# Antibody Fv substitutions against an Xre type transcriptional regulator

The target is an Xre type transcriptional regulator from the Rhizobium/Agrobacterium group.

Target sequence: MSRVKDDPSGNAVDVSTLKALSFQERLAIGLRRLKAERGLSNKDLAEQLGVSEAYMSQVTRAMRDVKLSTLDKMQREWNVIIEDLLRVTEDDLSRIEALKAHRGKKKAPETTS

Starting Fv, numbered sequentially along each chain: VH: QVQLVQSGAEVKKPGESVKVSCKASGYTFTEHIIHWVRQAPGQGLEWMGWINPKIGYIQYNEKFKGRVTITADKSTSTAYMELSSLRSEDTAVYYCARGKKALDYWGQGTTVTVSS VL: DIQMTQSPSSLSASVGDRVTITCKASQNVKSFLAWYQQKPGKAPKLLISSATSLQSGVPSRFSGSGSGTDFTLTISSLQPEDFATYFCQQSMTPPRTFGQGTKVEIK

Co-folded model of the target and the binder:
């Protein structure tokens, strides 16, 4: 629904792409977008939220499940609507790709060249 | 060596619009956020909004939403702020400034005078 | 919106005096607080970022302290060039907001 202040119907990702994204992944994408929009680091977001930088790093890589109360905190501390934070649009396609590349590397390393 | 150079002073009548430019040099334009801040005579500073030129993201202070338009031209490293439907209380010095958190470099300011 | 309230609104001091300016935020802004100096007819100049970090090229007589809601700018030994107005600004949450300013005048 929400997005940059362009025509919303032109920015929607298709439903099959959305259904393929877990809520952890949607949150990670939203956080990466928020970082880009506000020019902030994981360290900055972690301080704002009152969590460790390691925690924030794990959340932005979709490697940690968060409590609903953490979403409340995100909405309050960052002054965002959580539904907008979780909303993935076509403007996020590069973030989806970057997240998949990160997730592929976080398992125990296999030897590759 | 970072510089933000703004367009010259403007005198306007109520109901008109003004567009102020802010040309950046000495750094990679897309790597910093440009803010617009105004200061009425003898008053404090008021944040109007920002643009992240890298991704085109814009956020306005709700006080000005509907009257302010912020844009950026990456090819000329220039940000713009346009304020419409001017009123006498819009008489102020308008600054651009860059920064992700703190505003580390500021333009020289553009005086806009709105009088009948 | 987060309101930033400075105290005092103005003060007079002599060269060599220790000057203290306070800034109170209406909500917790953690360390996302900056201090600026503005001389008449000039743009503001960044002095302190992240509540305590002295900006490069700023004299060491300036220091910032505090976190959360209560912040202090200190000038340990006031110099003639420090005659200016000082503003705090929070960068925790948009809209970015400034304190109303503190004018420092030399006696």
């Amino acid at each position: 629904m929400s997005r940059v202040k362009d025509d919303p119907s032109g920015n929607a990702v298709d439903v099959s792409t959305l259904k393929a994204l877990s809520f952890q992944e949607r949150l990670a994408i939203g956080l990466r977008r928020l970082k880009a929009e506000r020019g902030l680091s994981n360290k900055d977001l972690a301080e704002q939220l009152g969590v460790s930088e390691a925690y924030m790093s794990q959340v932005t890589r979709a490697m940690r499940d968060v409590k609903l109360s953490t979403l409340d905190k995100m909405q309050r501390e960052w002054n965002v609507i959580i539904e907008d934070l979780l909303r993935v649009t076509e403007d996020d396609l590069s973030r989806i790709e970057a997240l998949k590349a990160h997730r592929g590397k976080k398992k125990a390393p296999e030897t590759t060249s | 060596q970072v510089q933000l150079v703004q367009s010259g002073a403007e005198v306007k009548k109520p109901g008109e619009s003004v567009k102020v430019s802010c040309k950046a040099s000495g750094y990679t334009f897309t790597e910093h956020i440009i803010h617009w801040v105004r200061q009425a005579p003898g008053q404090g500073l008021e944040w109007m909004g920002w643009i992240n030129p890298k991704i085109g993201y814009i956020q306005y202070n709700e006080k000005f939403k509907g009257r302010v338009t912020i844009t950026a031209d990456k090819s000329t490293s220039t940000a713009y702020m346009e304020l419409s439907s001017l009123r006498s209380e819009d008489t102020a010095v308008y600054y651009c400034a860059r920064g992700k958190k703190a505003l580390d470099y500021w333009g020289q300011g553009t005086t806009v005078t709105v009088s009948s | 919106d987060i309101q930033m309230t400075q105290s005092p609104s103005s003060l007079s001091a002599s060269v060599g005096d220790r000057v203290t300016i306070t800034c109170k935020a209406s909500q917790n802004v953690k360390s996302f607080l900056a201090w600026y100096q503005q001389k008449p007819g000039k743009a503001p100049k960044l002095l302190i970022s992240s509540a305590t970090s002295l900006q490069s090229g700023v004299p060491s007589r300036f220091s910032g302290s505090g976190s959360g809601t209560d912040f202090t700018l200190t000038i340990s030994s006031l110099q003639p060039e420090d005659f200016a107005t000082y503003f705090c600004q929070q960068s925790m949450t948009p809209p970015r907001t400034f304190g109303q300013g503190t004018k420092v005048e030399i006696k």

All structures and binding effects described here come from computation rather than measurement.

## The light-chain loops and heavy CDR-H2

In the first round, light P94→A in CDR-L3 is likely to be highly detrimental to binding relative to the starting design. The proline rests against target R38, and its backbone hydrogen-bonds to target N79. With alanine, the complex cannot be modelled reliably. The rigid ring may both supply a contact surface and hold the loop in shape.

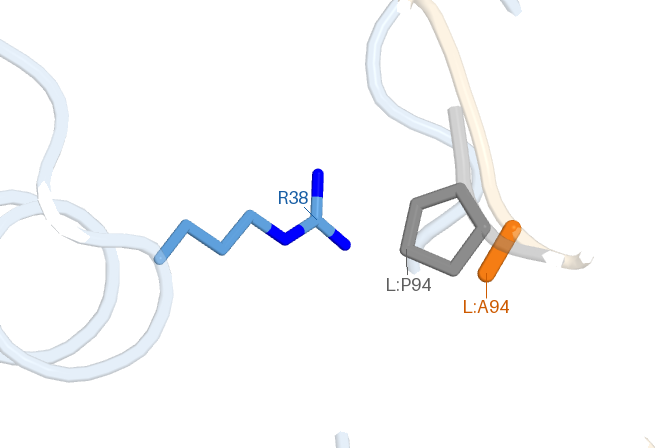
Light P94→A beside target R38, with the old side chain in gray, the new one in orange and the target in blue. Each close-up shows one of several predicted models, with close polar atoms joined by dashes; only those that persist from model to model count as bonds in the text.

For the binder carrying heavy Y57→T / light S31→A, predicted association is strongly disfavored relative to the starting design. Heavy Y57 in CDR-H2 lies against target E37, while light S31 in CDR-L1 hydrogen-bonds to target E47 through both backbone and side chain. The variant lacks the aromatic ring and the serine hydroxyl, and its placement is uncertain. Either substitution could be responsible.

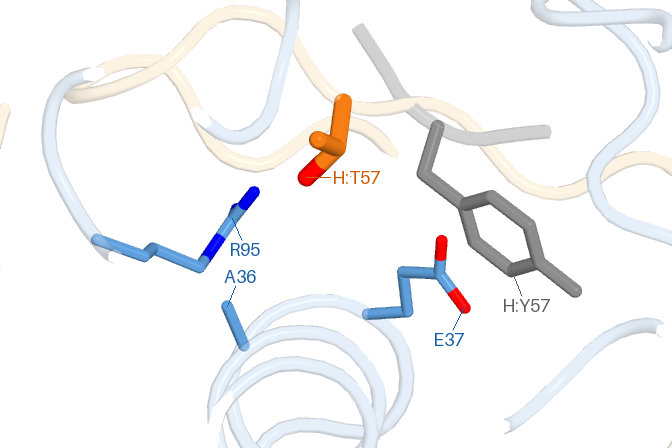
Heavy Y57→T with target A36, E37 and R95.

As a result of light S31→N, much predicted affinity is lost. Asparagine only grazes target E47, the serine's hydrogen bonds disappear, and light K30 loses its packing there too. A new bond from heavy N52 to the target E37 backbone does not compensate. Polarity alone seems insufficient where a short hydroxyl fits the carboxylate.

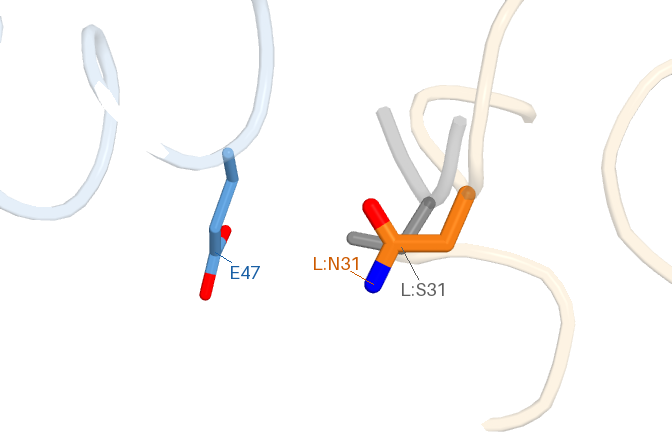
Light S31→N next to target E47.

Light M92→L in CDR-L3 is predicted to weaken binding sharply. Leucine still touches target Q48 but loses methionine's backbone hydrogen bond to it. Light K30 packing and the light S31 backbone bond at target E47 also vanish, as does heavy K101 packing against target L40. The branched side chain may shift how the Fv sits.

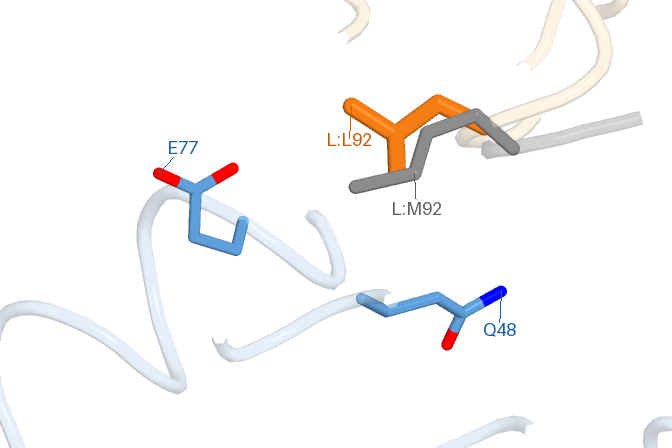
Light M92→L with target Q48 and E77.

## CDR-H3, CDR-H2 and CDR-L3

Heavy K100→W / light M92→S is likely to be very damaging to binding compared with the current lead, still the starting design. There, heavy K100 in CDR-H3 covers target G39, and light M92 engages target Q48. No dependable bound arrangement emerges for the variant. Crowding by tryptophan and lost packing with serine are both plausible, and this round cannot separate them.

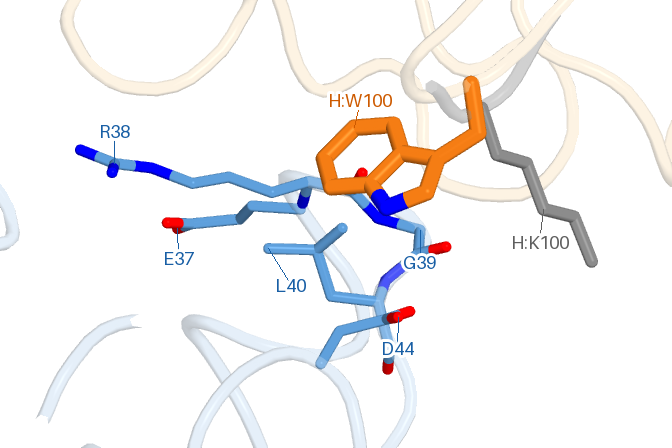
Heavy K100→W, overlaid on the earlier design's pose, with target E37, R38, G39, L40 and D44.

With heavy I55→L in CDR-H2, modelled association is heavily disfavored relative to the current lead. Isoleucine sits against target helix residues A36 and E37, whereas the leucine variant cannot be placed with confidence. Because these side chains are equal in size and similarly hydrophobic, the position of the branch probably matters.

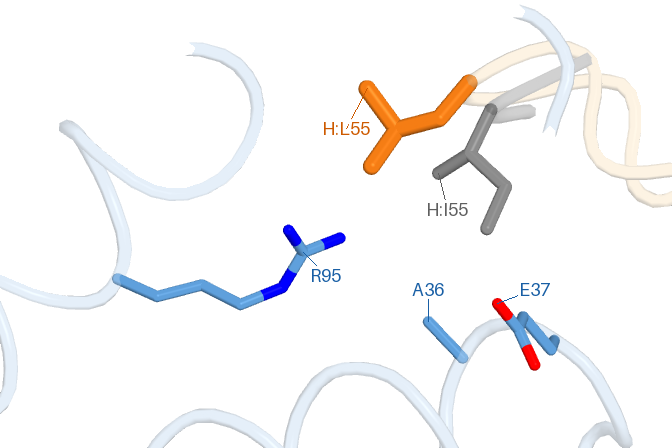
Heavy I55→L near target A36, E37 and R95.

Following heavy K100→I, predicted affinity is lost. Isoleucine keeps the contact with target G39, but heavy K101 no longer packs against target L40, nor light P94 against target R38. Flexible lysine may lie over this target loop more easily than a stiff, branched residue.

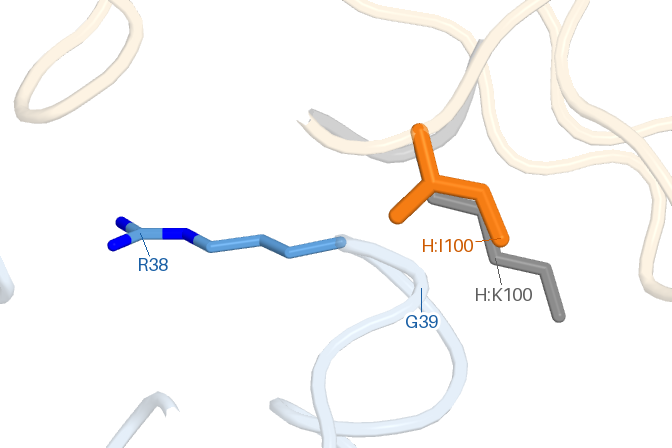
Heavy K100→I beside target R38 and G39.

Heavy Y57→F / light M92→Y is expected to strengthen binding, and both substitutions enter the current lead. Heavy F57 retains the ring contact with target E37. Light Y92 preserves methionine's interactions with target Q48 and adds hydrogen bonds to the Q48 backbone and to target E77. These make the new tyrosine hydroxyl a plausible contributor, although neither substitution is tested alone.

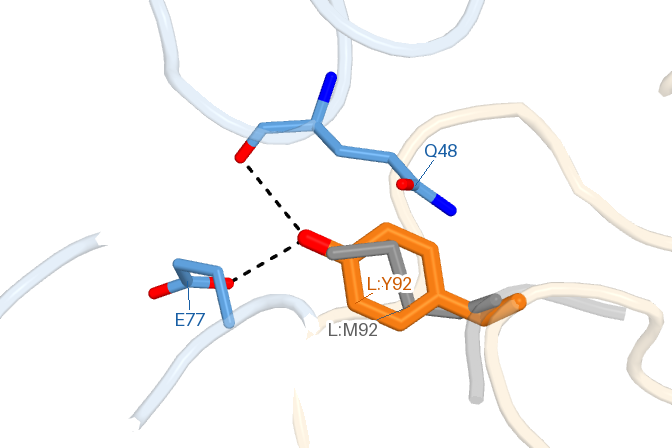
Light M92→Y with target Q48 and E77.

Light Y92→R is likely to be severely detrimental to binding relative to the new lead. Tyrosine links target Q48 and E77, while arginine yields no trustworthy model of the complex. A positive charge might seem suited to E77, but it apparently cannot replace a flat ring tipped with a hydroxyl.

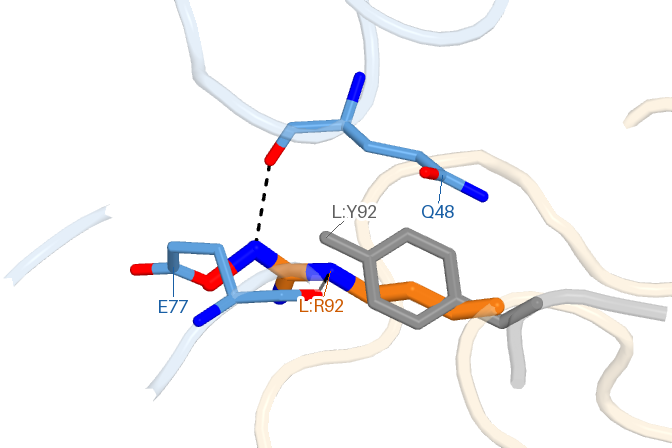
Light Y92→R facing target Q48 and E77.

## The heavy-chain loops along target E37 to D44

For the binder carrying heavy I33→F in CDR-H1, predicted association is favored over the current lead, and the substitution is kept. Isoleucine reaches only target R38, whereas phenylalanine spans E37, R38 and G39, where a helix gives way to a loop. Heavy W50 also gains a hydrogen bond to the target E37 backbone. The broader coverage appears to outweigh the loss of light T93 packing against target N79.

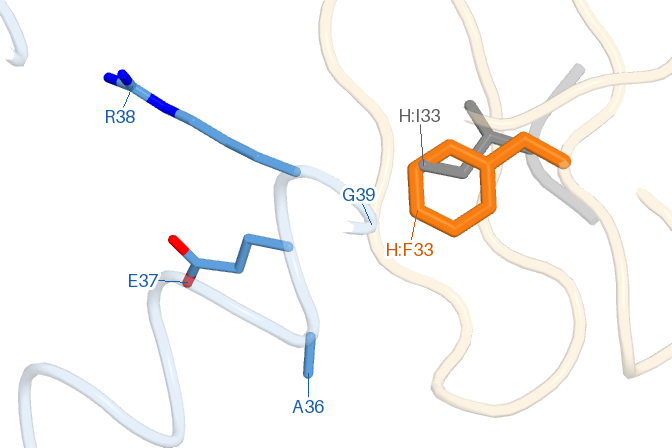
Heavy I33→F with target A36, E37, R38 and G39.

As a result of heavy F33→M, computed affinity falls. The contact shrinks back to target R38, and the heavy W50 bond to target E37 disappears. This reversal suggests that the site favors a broad aromatic face over a flexible hydrophobic chain.

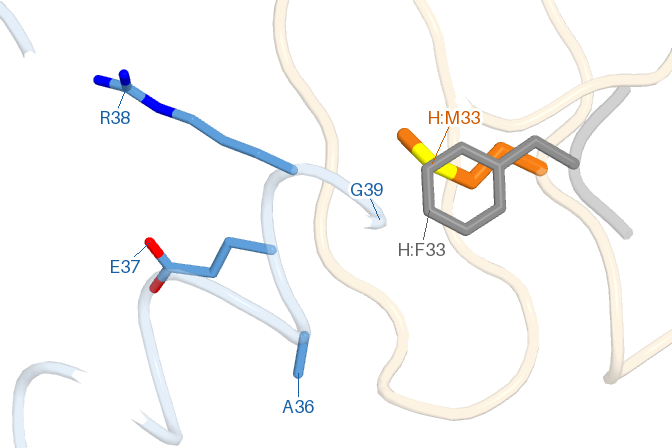
Heavy F33→M alongside target A36, E37, R38 and G39.

Heavy F57→L / heavy K101→Y is predicted to weaken binding greatly. In the current lead, heavy F57 meets target E37, and heavy K101 in CDR-H3 lies along target L40 and D44, forming a salt bridge with the latter. The variant has no well-defined binding mode. Loss of the ring, loss of the charge or the bulk of tyrosine could each contribute.

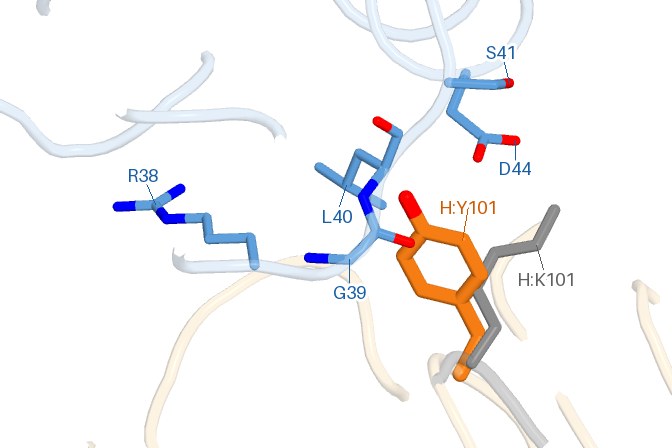
Heavy K101→Y, overlaid on the earlier design's pose, with target R38, G39, L40, S41 and D44.

Heavy F57→Y / heavy K101→L is likely detrimental to binding relative to the current lead. The restored tyrosine still rests on target E37, but leucine scarcely reaches target L40 and D44 and cannot pair with a carboxylate. The contacts point toward the missing lysine, though the round does not isolate it.

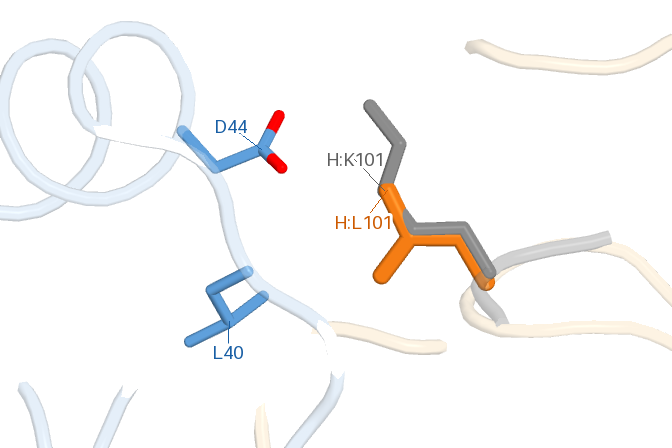
Heavy K101→L near target L40 and D44.

## CDR-L3 and CDR-L1 against the target helices

With light T93→N in CDR-L3, modelled association is favored over the current lead, and this variant takes its place. Threonine leans on target W78. Asparagine maintains that contact and adds hydrogen bonds to target R38 and the target E77 backbone. Its amide can both accept and donate, which probably lets it bridge these separate stretches of the target.

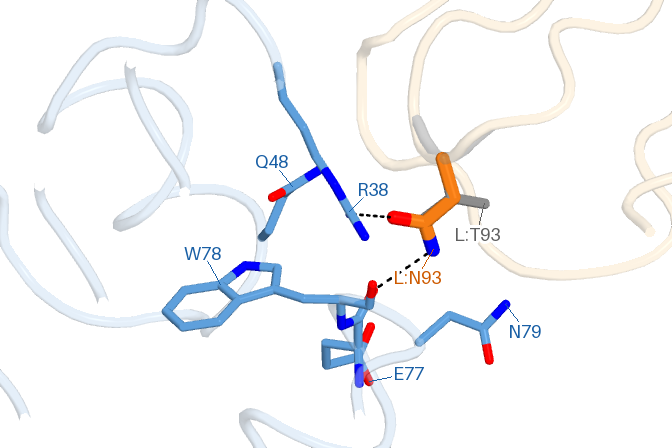
Light T93→N among target R38, Q48, E77, W78 and N79.

Light F32→L in CDR-L1 is expected to weaken binding substantially. Phenylalanine extends along a target helix over D44, E47 and Q48, while leucine retains only Q48. Heavy K101 also loses its packing against target L40. The smaller side chain seems unable to cover this helix face.

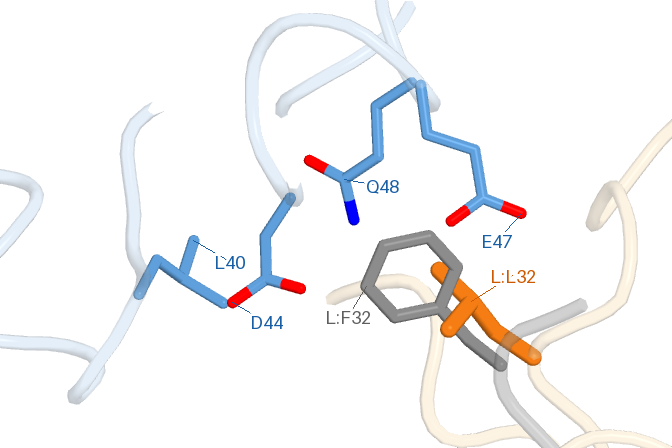
Light F32→L with target L40, D44, E47 and Q48.

## The interface as a whole

The best design carries heavy I33→F / heavy Y57→F / light M92→Y / light T93→N. Its interface is modelled with confidence, and its predicted binding is far better than that of the starting Fv.

Final sequence: VH: QVQLVQSGAEVKKPGESVKVSCKASGYTFTEHFIHWVRQAPGQGLEWMGWINPKIGFIQYNEKFKGRVTITADKSTSTAYMELSSLRSEDTAVYYCARGKKALDYWGQGTTVTVSS VL: DIQMTQSPSSLSASVGDRVTITCKASQNVKSFLAWYQQKPGKAPKLLISSATSLQSGVPSRFSGSGSGTDFTLTISSLQPEDFATYFCQQSYNPPRTFGQGTKVEIK

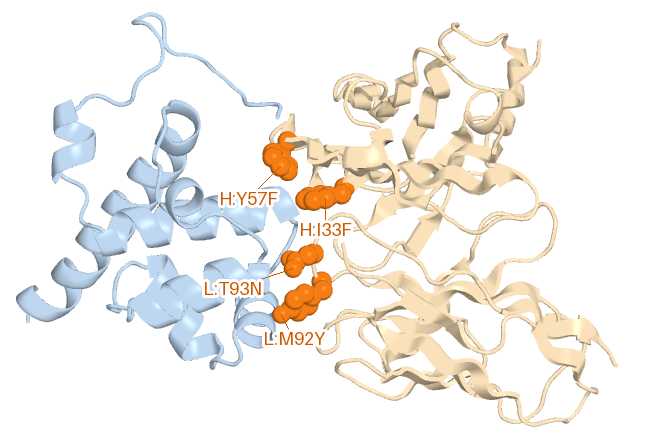
The whole final complex, with the target in pale blue, the binder in pale orange and side chains that differ from the start as orange spheres.

The predictions favor aromatic rings laid across this largely polar target surface: phenylalanine at heavy 33 over target E37 to G39, phenylalanine at light 32 over target D44, E47 and Q48, and probably a ring at heavy 57 against target E37. They also favor well-placed polar groups: serine at light 31 for target E47, and asparagine at light 93 between target R38 and E77. Tyrosine at light 92 for target Q48 and E77, and lysine at heavy 101 for target D44, appear preferred as well, although much of that evidence comes from paired substitutions.

Shape seems to matter at light P94, heavy I55 and heavy K100, which the predictions favor leaving intact. They argue against replacing the rings at heavy 33 and light 32 with nonaromatic chains, against arginine at light 92 despite the nearby acid, and against assuming that a conservative swap to leucine is harmless.